The starting design was a 113-residue nanobody with no reliably predicted position on its target, a Fur family transcriptional regulator from an unclassified Thiomonas. All structures and binding effects described here were computed rather than measured.

Target sequence: MARPARVPDQVLELLRQGSRHAWTMEQIASGLQEAGHQADFSTVYRAVERLLGSNSLERVPLGDGATQYELAGKHHDHVRCVRCKSLAALDCVLHESELRAAERASGWTILEHRVVLDGLCPDCREQAAAAARRPSTGRRRP

Starting nanobody: QVQLQESGGGLVQAGGSLRLSCAASGNIVSNHPMGWYRQAPGKEREFVAAISEGGKTDYADSVKGRFTISRDNAKNTVYLQMNSLKPEDTAVYYCASDFGQYWGQGTQVTVSS

Modelled complex:
Amino acid sequence: MARPARVPDQVLELLRQGSRHAWTMEQIASGLQEAGHQADFSTVYRAVERLLGSNSLERVPLGDGATQYELAGKHHDHVRCVRCKSLAALDCVLHESELRAAERASGWTILEHRVVLDGLCPDCREQAAAAARRPSTGRRRP
Amino acid sequence: QVQLQESGGGLVQAGGSLRLSCAASGNIVSNHPMGWYRQAPGKEREFVAAISEGGKTDYADSVKGRFTISRDNAKNTVYLQMNSLKPEDTAVYYCASDFGQYWGQGTQVTVSS
Repeated sequence: MARPARVPDQVLELLRQGSRHAWTMEQIASGLQEAGHQADFSTVYRAVERLLGSNSLERVPLGDGATQYELAGKHHDHVRCVRCKSLAALDCVLHESELRAAERASGWTILEHRVVLDGLCPDCREQAAAAARRPSTGRRRP
Repeated sequence: QVQLQESGGGLVQAGGSLRLSCAASGNIVSNHPMGWYRQAPGKEREFVAAISEGGKTDYADSVKGRFTISRDNAKNTVYLQMNSLKPEDTAVYYCASDFGQYWGQGTQVTVSS
């Protein structure tokens, strides 16, 4: 008989299979609960701490707002929806030739880059387009 | 730049109480998981308590029922109320943000028998 997956492995599975690229601590806990796992908050907290310490999770380098976590992996960049704050991964937007040109222009050695673009996710873009088609109304409730 | 500053440590007799404070820069107490860790001489740093950005709490087994973590988001401060102190609680206590991404300098707690 196979043993139940340990909570750190449940977290990794959630992030691999879930619809979000990056998750807050609350979203991880809620996602495990929705997936039928019975881990309490303390156990989820300890699991995230362990996964960060082992470099199985990484922090998304946003600089503001609630911390979001992602699976560790190959370097990539991000786009953040300015309306709903969802994140998506991007292939690196600065290529080797652009990094080398920046080194030549600045005289610095560049070790890595981290880019977060601000934009609108498809759902928020669609909502904005729908709102723009509706007539403007100042009507108040009776 | 995140800055964390602990205060409230000191010498106390076994069975006594202390309240530690951690003043943080910016709005990090409401946005980050915050925690307390401790390190006794000759031992590795160990987890004591944590509070999530949503207010949920976690404690090491050795302190459950005796220690309480709390926060005041308006003051951007995290607290650790320590009751029923034991000589084994003697350590330097550190405030940490986001699972130890940032650390304070620590405050000494000494519990005499």

Residues were numbered sequentially along each chain, not by an antibody scheme. Those marked "target" belong to the regulator, and all others to the nanobody. Each variant was compared with the parent sequence, the best design up to that point.

For predicted binding, N31→Q + P33→Y + A50→L + Q101→D was harmful. The edits spanned all three CDRs, but neither design had a dependable pose, so contacts could not explain the decline.

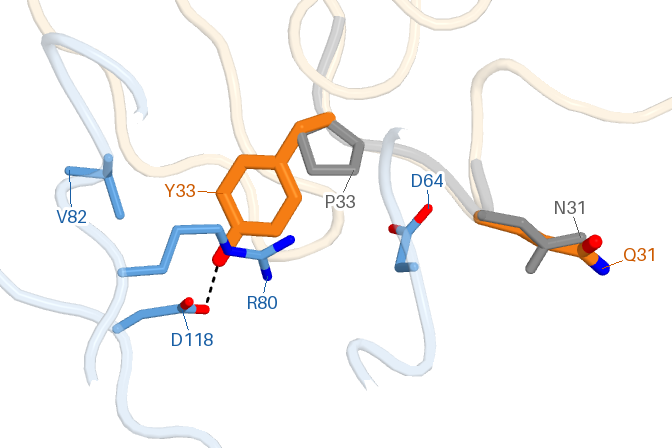
P33→Y and N31→Q near target D64, R80, V82 and D118, with the old binder laid onto the new pose (old side chains gray, new ones orange, target residues blue). Dashes in these pictures mark polar contacts in a single prediction; the description keeps to bonds found in a majority of the models.

S52→G + K56→E, both in CDR2, made the modelled binder hold the target far more tightly. A defined pose emerged, with E56 against target F41 and G52 grazing the same ring. Removing the serine side chain may have let the loop approach more closely, although the two edits were not separated. This variant became the parent sequence.

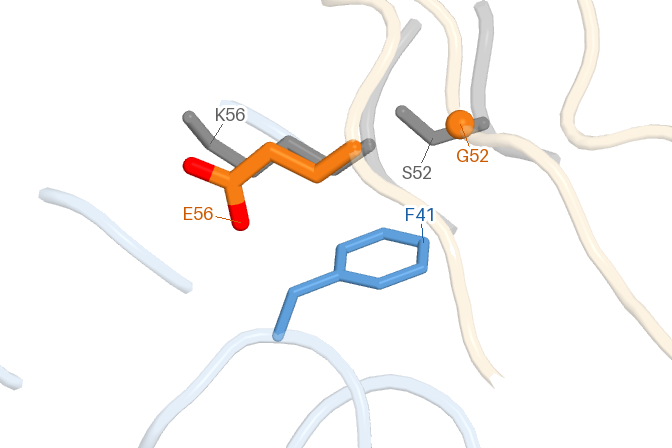
K56→E and S52→G beside target F41.

With N31→D + P33→R + G35→W + F99→Y in place, predicted binding was far weaker, and the pose became uncertain. In the parent sequence, N31 lay against target G65, P33 against target M25 and Y45, and G35 made no lasting contact. F99 in CDR3 nestled among target M25, Y45, V48, E49, L52 and Y69. A charged arginine and an added hydroxyl may have suited this largely hydrophobic patch poorly.

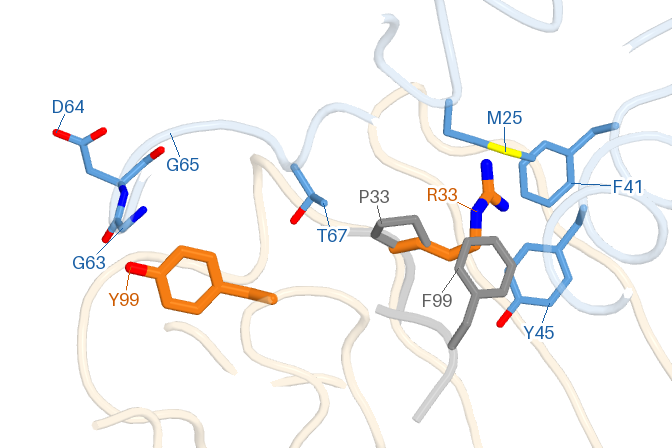
F99→Y and P33→R laid onto the earlier pose, near target M25, F41, Y45 and T67.

After H32→Q + F99→P, expected affinity fell sharply, and no clear pose remained. H32 had only brushed target G65 and T67, so the loss of the large, well-surrounded F99 ring was the likelier cause.

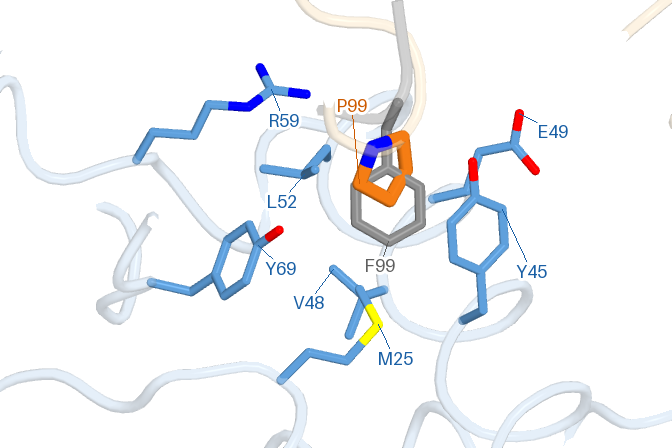
F99→P among target M25, Y45, V48, L52 and Y69.

For modelled binding, I28→T + H32→V + A50→P + E56→K was highly beneficial. In CDR1, position 28 still made no persistent contact, and V32 only skimmed target T67. In CDR2, A50 had met only target Y45, whereas P50 reached both target F41 and Y45, a plausible gain because proline stacks well on aromatic rings. The restored K56 kept the contact with target F41, lay against target E26 and hydrogen-bonded to it through its own backbone. Lysine probably suited that acidic neighbour better than glutamate had.

Elsewhere, framework F47 gained contacts with target S42 and R46, and E53 a hydrogen bond to target T24. The bond from Y37 to target Y45 was lost, as were the D58 salt bridge and Y59 backbone bond to target R46. No single edit could be credited, and all four passed into the new parent sequence.

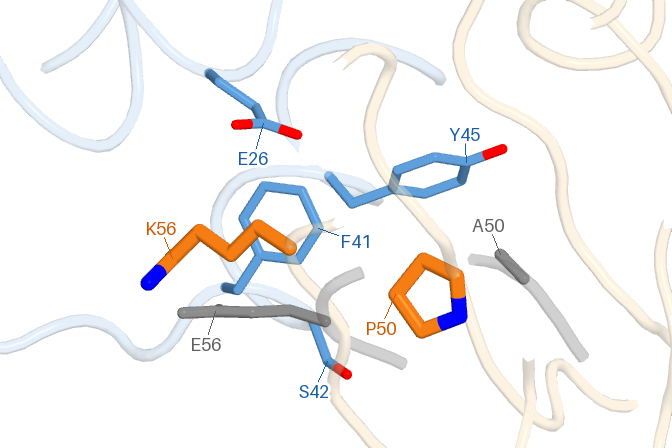
A50→P and E56→K with target E26, F41, S42 and Y45.

P33→G + P50→D + G54→A + Y59→Q greatly loosened the predicted grip and left no trustworthy pose. Both prolines had rested on target Y45, a surface that neither glycine nor aspartate would be expected to cover well. G54 and Y59 had made backbone hydrogen bonds to target E26 and S42, respectively, which a change in loop shape could have disturbed.

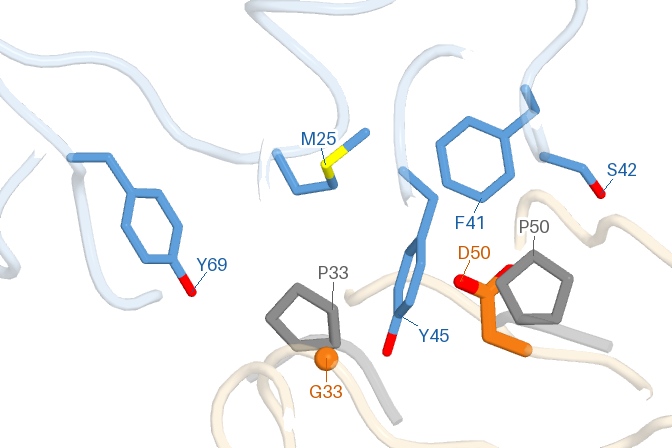
P50→D and P33→G laid onto the earlier pose, near target M25, F41 and Y45.

With D58→H + F99→N, computed binding was much weaker than for the parent sequence, and the placement was unresolved. Despite the nearby negative charge of target D40, D58 in CDR2 had hydrogen-bonded to the backbone of target F41 and S42 and to the serine side chain. Histidine probably could not reproduce that network, while asparagine was small and polar for the site of F99.

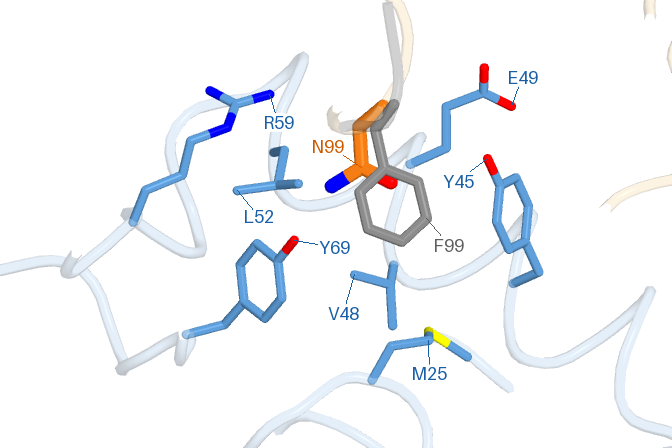
F99→N laid onto the earlier pose, among target M25, Y45, L52 and Y69.

Given V32→Q + P50→A + G52→F + F99→P, affinity was predicted to drop steeply. Q32 touched target T67 as lightly as valine had, and F52 gained packing against target M25, E26 and F41. However, A50 lost both aromatic partners, and F47 lost target Y45 and R46. P99 added a backbone bond to target R59 but no longer reached target L52 or Y69. The new contacts apparently could not repay these losses.

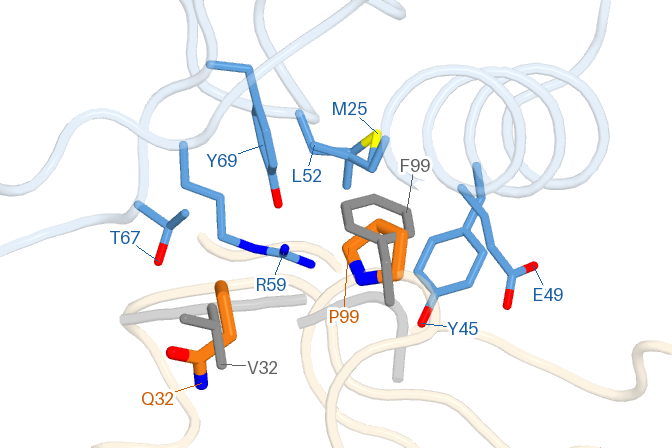
F99→P and V32→Q with target M25, Y45, L52, R59, T67 and Y69.

For predicted binding, P50→E + T57→D was very damaging, and the model no longer settled on a pose. P50 had lain against target F41 and Y45, with T57 at the fringe of target F41. Placing two carboxylates by these rings, in a loop already close to target E26 and D40, was probably unfavourable.

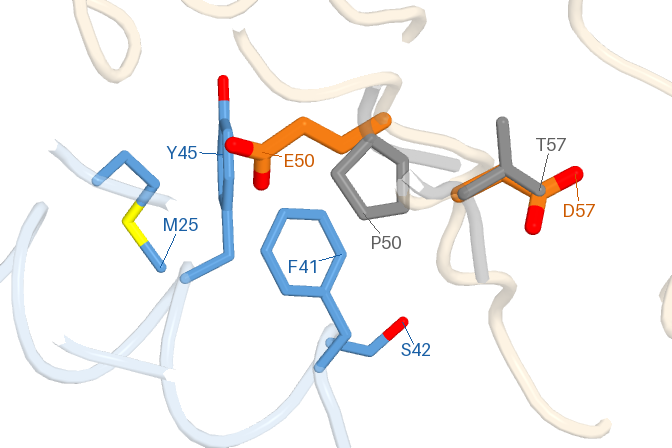
P50→E and T57→D laid onto the earlier pose, near target F41, S42 and Y45.

P33→V + T57→I + D98→T + F99→W made the nanobody adhere far less well in the model, with no dependable placement. D98 in CDR3 had formed a salt bridge and a backbone bond with target R59, plus a hydrogen bond to target Y69. Threonine could not supply the charge, and the other replacements, though hydrophobic, may have fitted poorly.

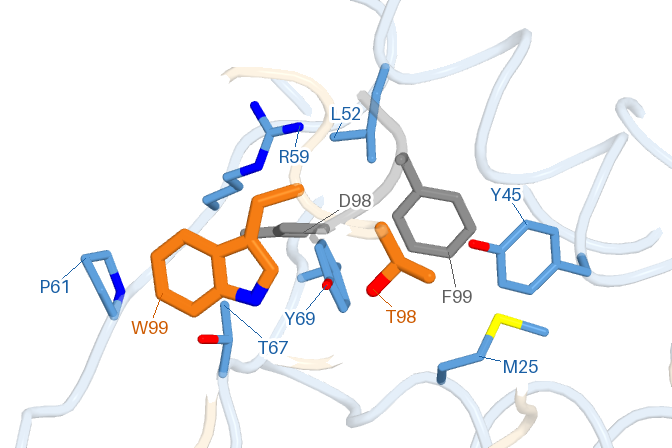
F99→W and D98→T laid onto the earlier pose, near target Y45, R59 and Y69.

With V32→N + P50→A + G52→F + F99→P in place, predicted binding was far below that of the parent sequence. N32 gained a hydrogen bond to target T67, and F52 met target E26, A29 and F41. A50 kept only target F41, while P99 packed only against target M25 and Y45 and bonded to target R59 through its backbone. Y37 also lost its bond to target E49. Thus neither asparagine nor glutamine at position 32 rescued the other three edits.

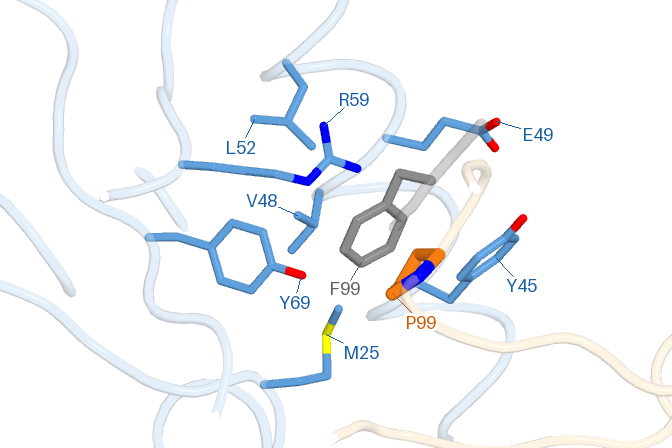
F99→P with target M25, Y45, V48, L52, R59 and Y69.

Following P33→A + P50→S + K56→I + F99→I, expected affinity decreased greatly and the pose became unreliable. Three rings that had contacted target Y45 were removed together, along with the positive charge beside target E26, so several losses may have contributed.

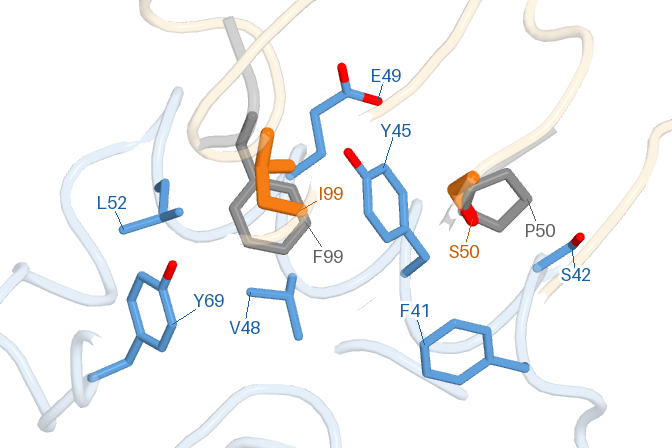
F99→I and P50→S laid onto the earlier pose, near target F41, Y45, L52 and Y69.

For computed binding, G55→H + Y59→S was detrimental. The parent residues in CDR2 had made backbone hydrogen bonds to target E26 and S42, respectively. H55 made no lasting contact, and S59 only grazed target S42. Side-chain edits thus appeared to cost main-chain bonds, perhaps because the turn needed the flexibility of glycine.

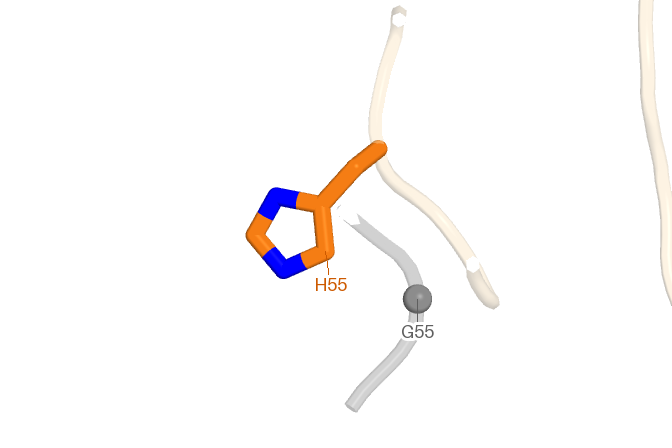
G55→H, with the old binder laid onto the new pose and no target residue near enough to draw.

P50→A + F99→V left the modelled nanobody much more loosely bound. A50 retained target Y45 but lost target F41. V99 kept target Y45, E49 and L52 and gained a backbone bond to target R59, yet lost target M25, V48 and Y69. The smaller side chains seemingly left too much hydrophobic surface uncovered.

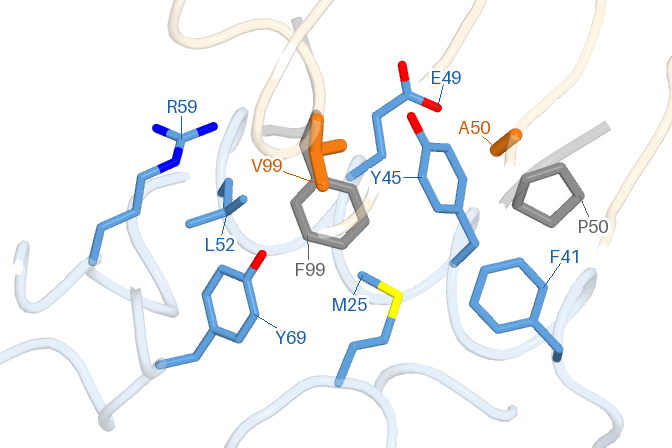
F99→V and P50→A with target M25, F41, Y45, L52 and Y69.

With I51→F + D58→A + D98→E + F99→W, binding was predicted to be far weaker, and no convincing pose was found. I51 had only brushed target F41, but alanine removed the hydrogen-bonding side chain of D58. Glutamate and tryptophan preserved the charge and aromatic character of CDR3, although their extra size may have spoiled its fit.

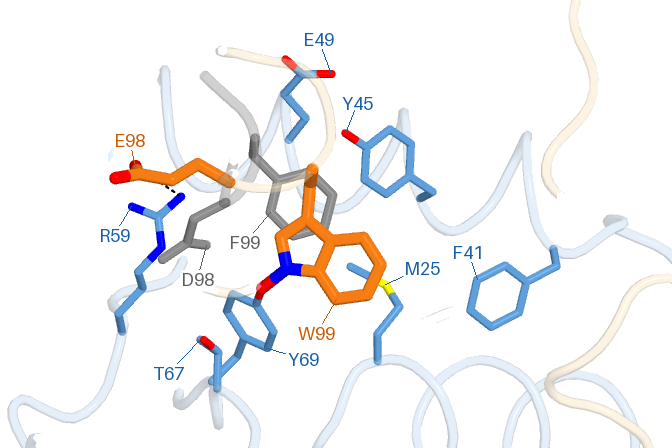
F99→W and D98→E near target M25, Y45, R59 and Y69.

After T57→F + F99→L, predicted affinity declined sharply and the placement was again uncertain. Leucine may have lacked the flat face and reach of F99, or the bulky F57 may have crowded target F41, which threonine had scarcely touched.

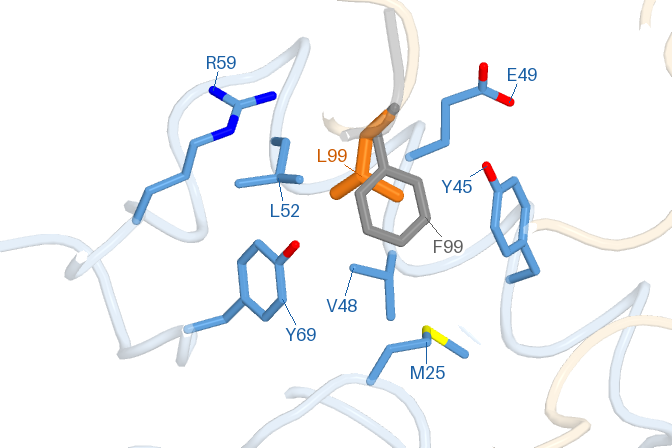
F99→L laid onto the earlier pose, among target M25, Y45, V48, L52 and Y69.

For modelled binding, D58→L + Q101→A was severely harmful, leaving no reliable pose. The leucine side chain could not accept hydrogen bonds from target F41 and S42, and alanine shortened a CDR3 residue that had rested on target R59. Because F99 was intact, the result suggested that these polar residues also mattered.

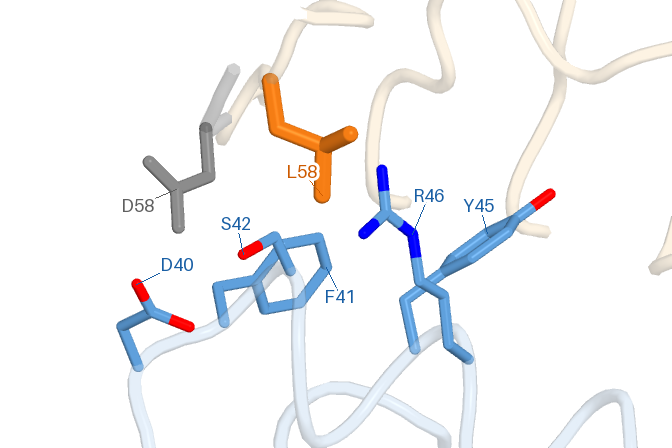
D58→L beside target D40, F41, S42, Y45 and R46.

The best design overall carried I28→T + H32→V + A50→P + S52→G, with position 56 back at its original lysine. Its predicted binding was far better than that of the starting design, although the interface was modelled with only moderate confidence.

Final nanobody: QVQLQESGGGLVQAGGSLRLSCAASGNTVSNVPMGWYRQAPGKEREFVAPIGEGGKTDYADSVKGRFTISRDNAKNTVYLQMNSLKPEDTAVYYCASDFGQYWGQGTQVTVSS

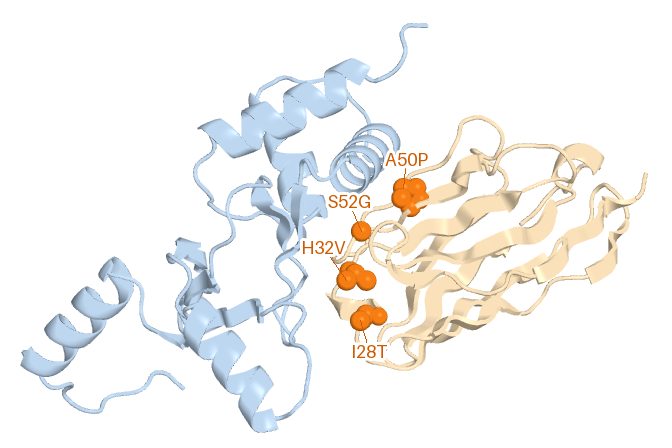
The final complex, with the target pale blue, the binder pale orange and side chains that differ from the start as orange spheres.

The predictions favoured a binder that covered the helical surface around target M25, F41 and Y45 with rings: phenylalanine at 99, prolines at 33 and 50, and framework F47. Polar contacts bordered this core, with aspartate at 58 meeting target F41 and S42, and aspartate at 98 pairing with target R59. Around target E26, they favoured a glycine-rich CDR2 turn offering backbone hydrogen bonds, with glycines at 52, 54 and 55 and lysine at 56.

They disfavoured variants that replaced F99 with any smaller or larger residue tried, put an acid at 50, added side chains to the CDR2 glycines, or gave up either aspartate. Since every variant combined several edits, these preferences remained inferences from recurring patterns.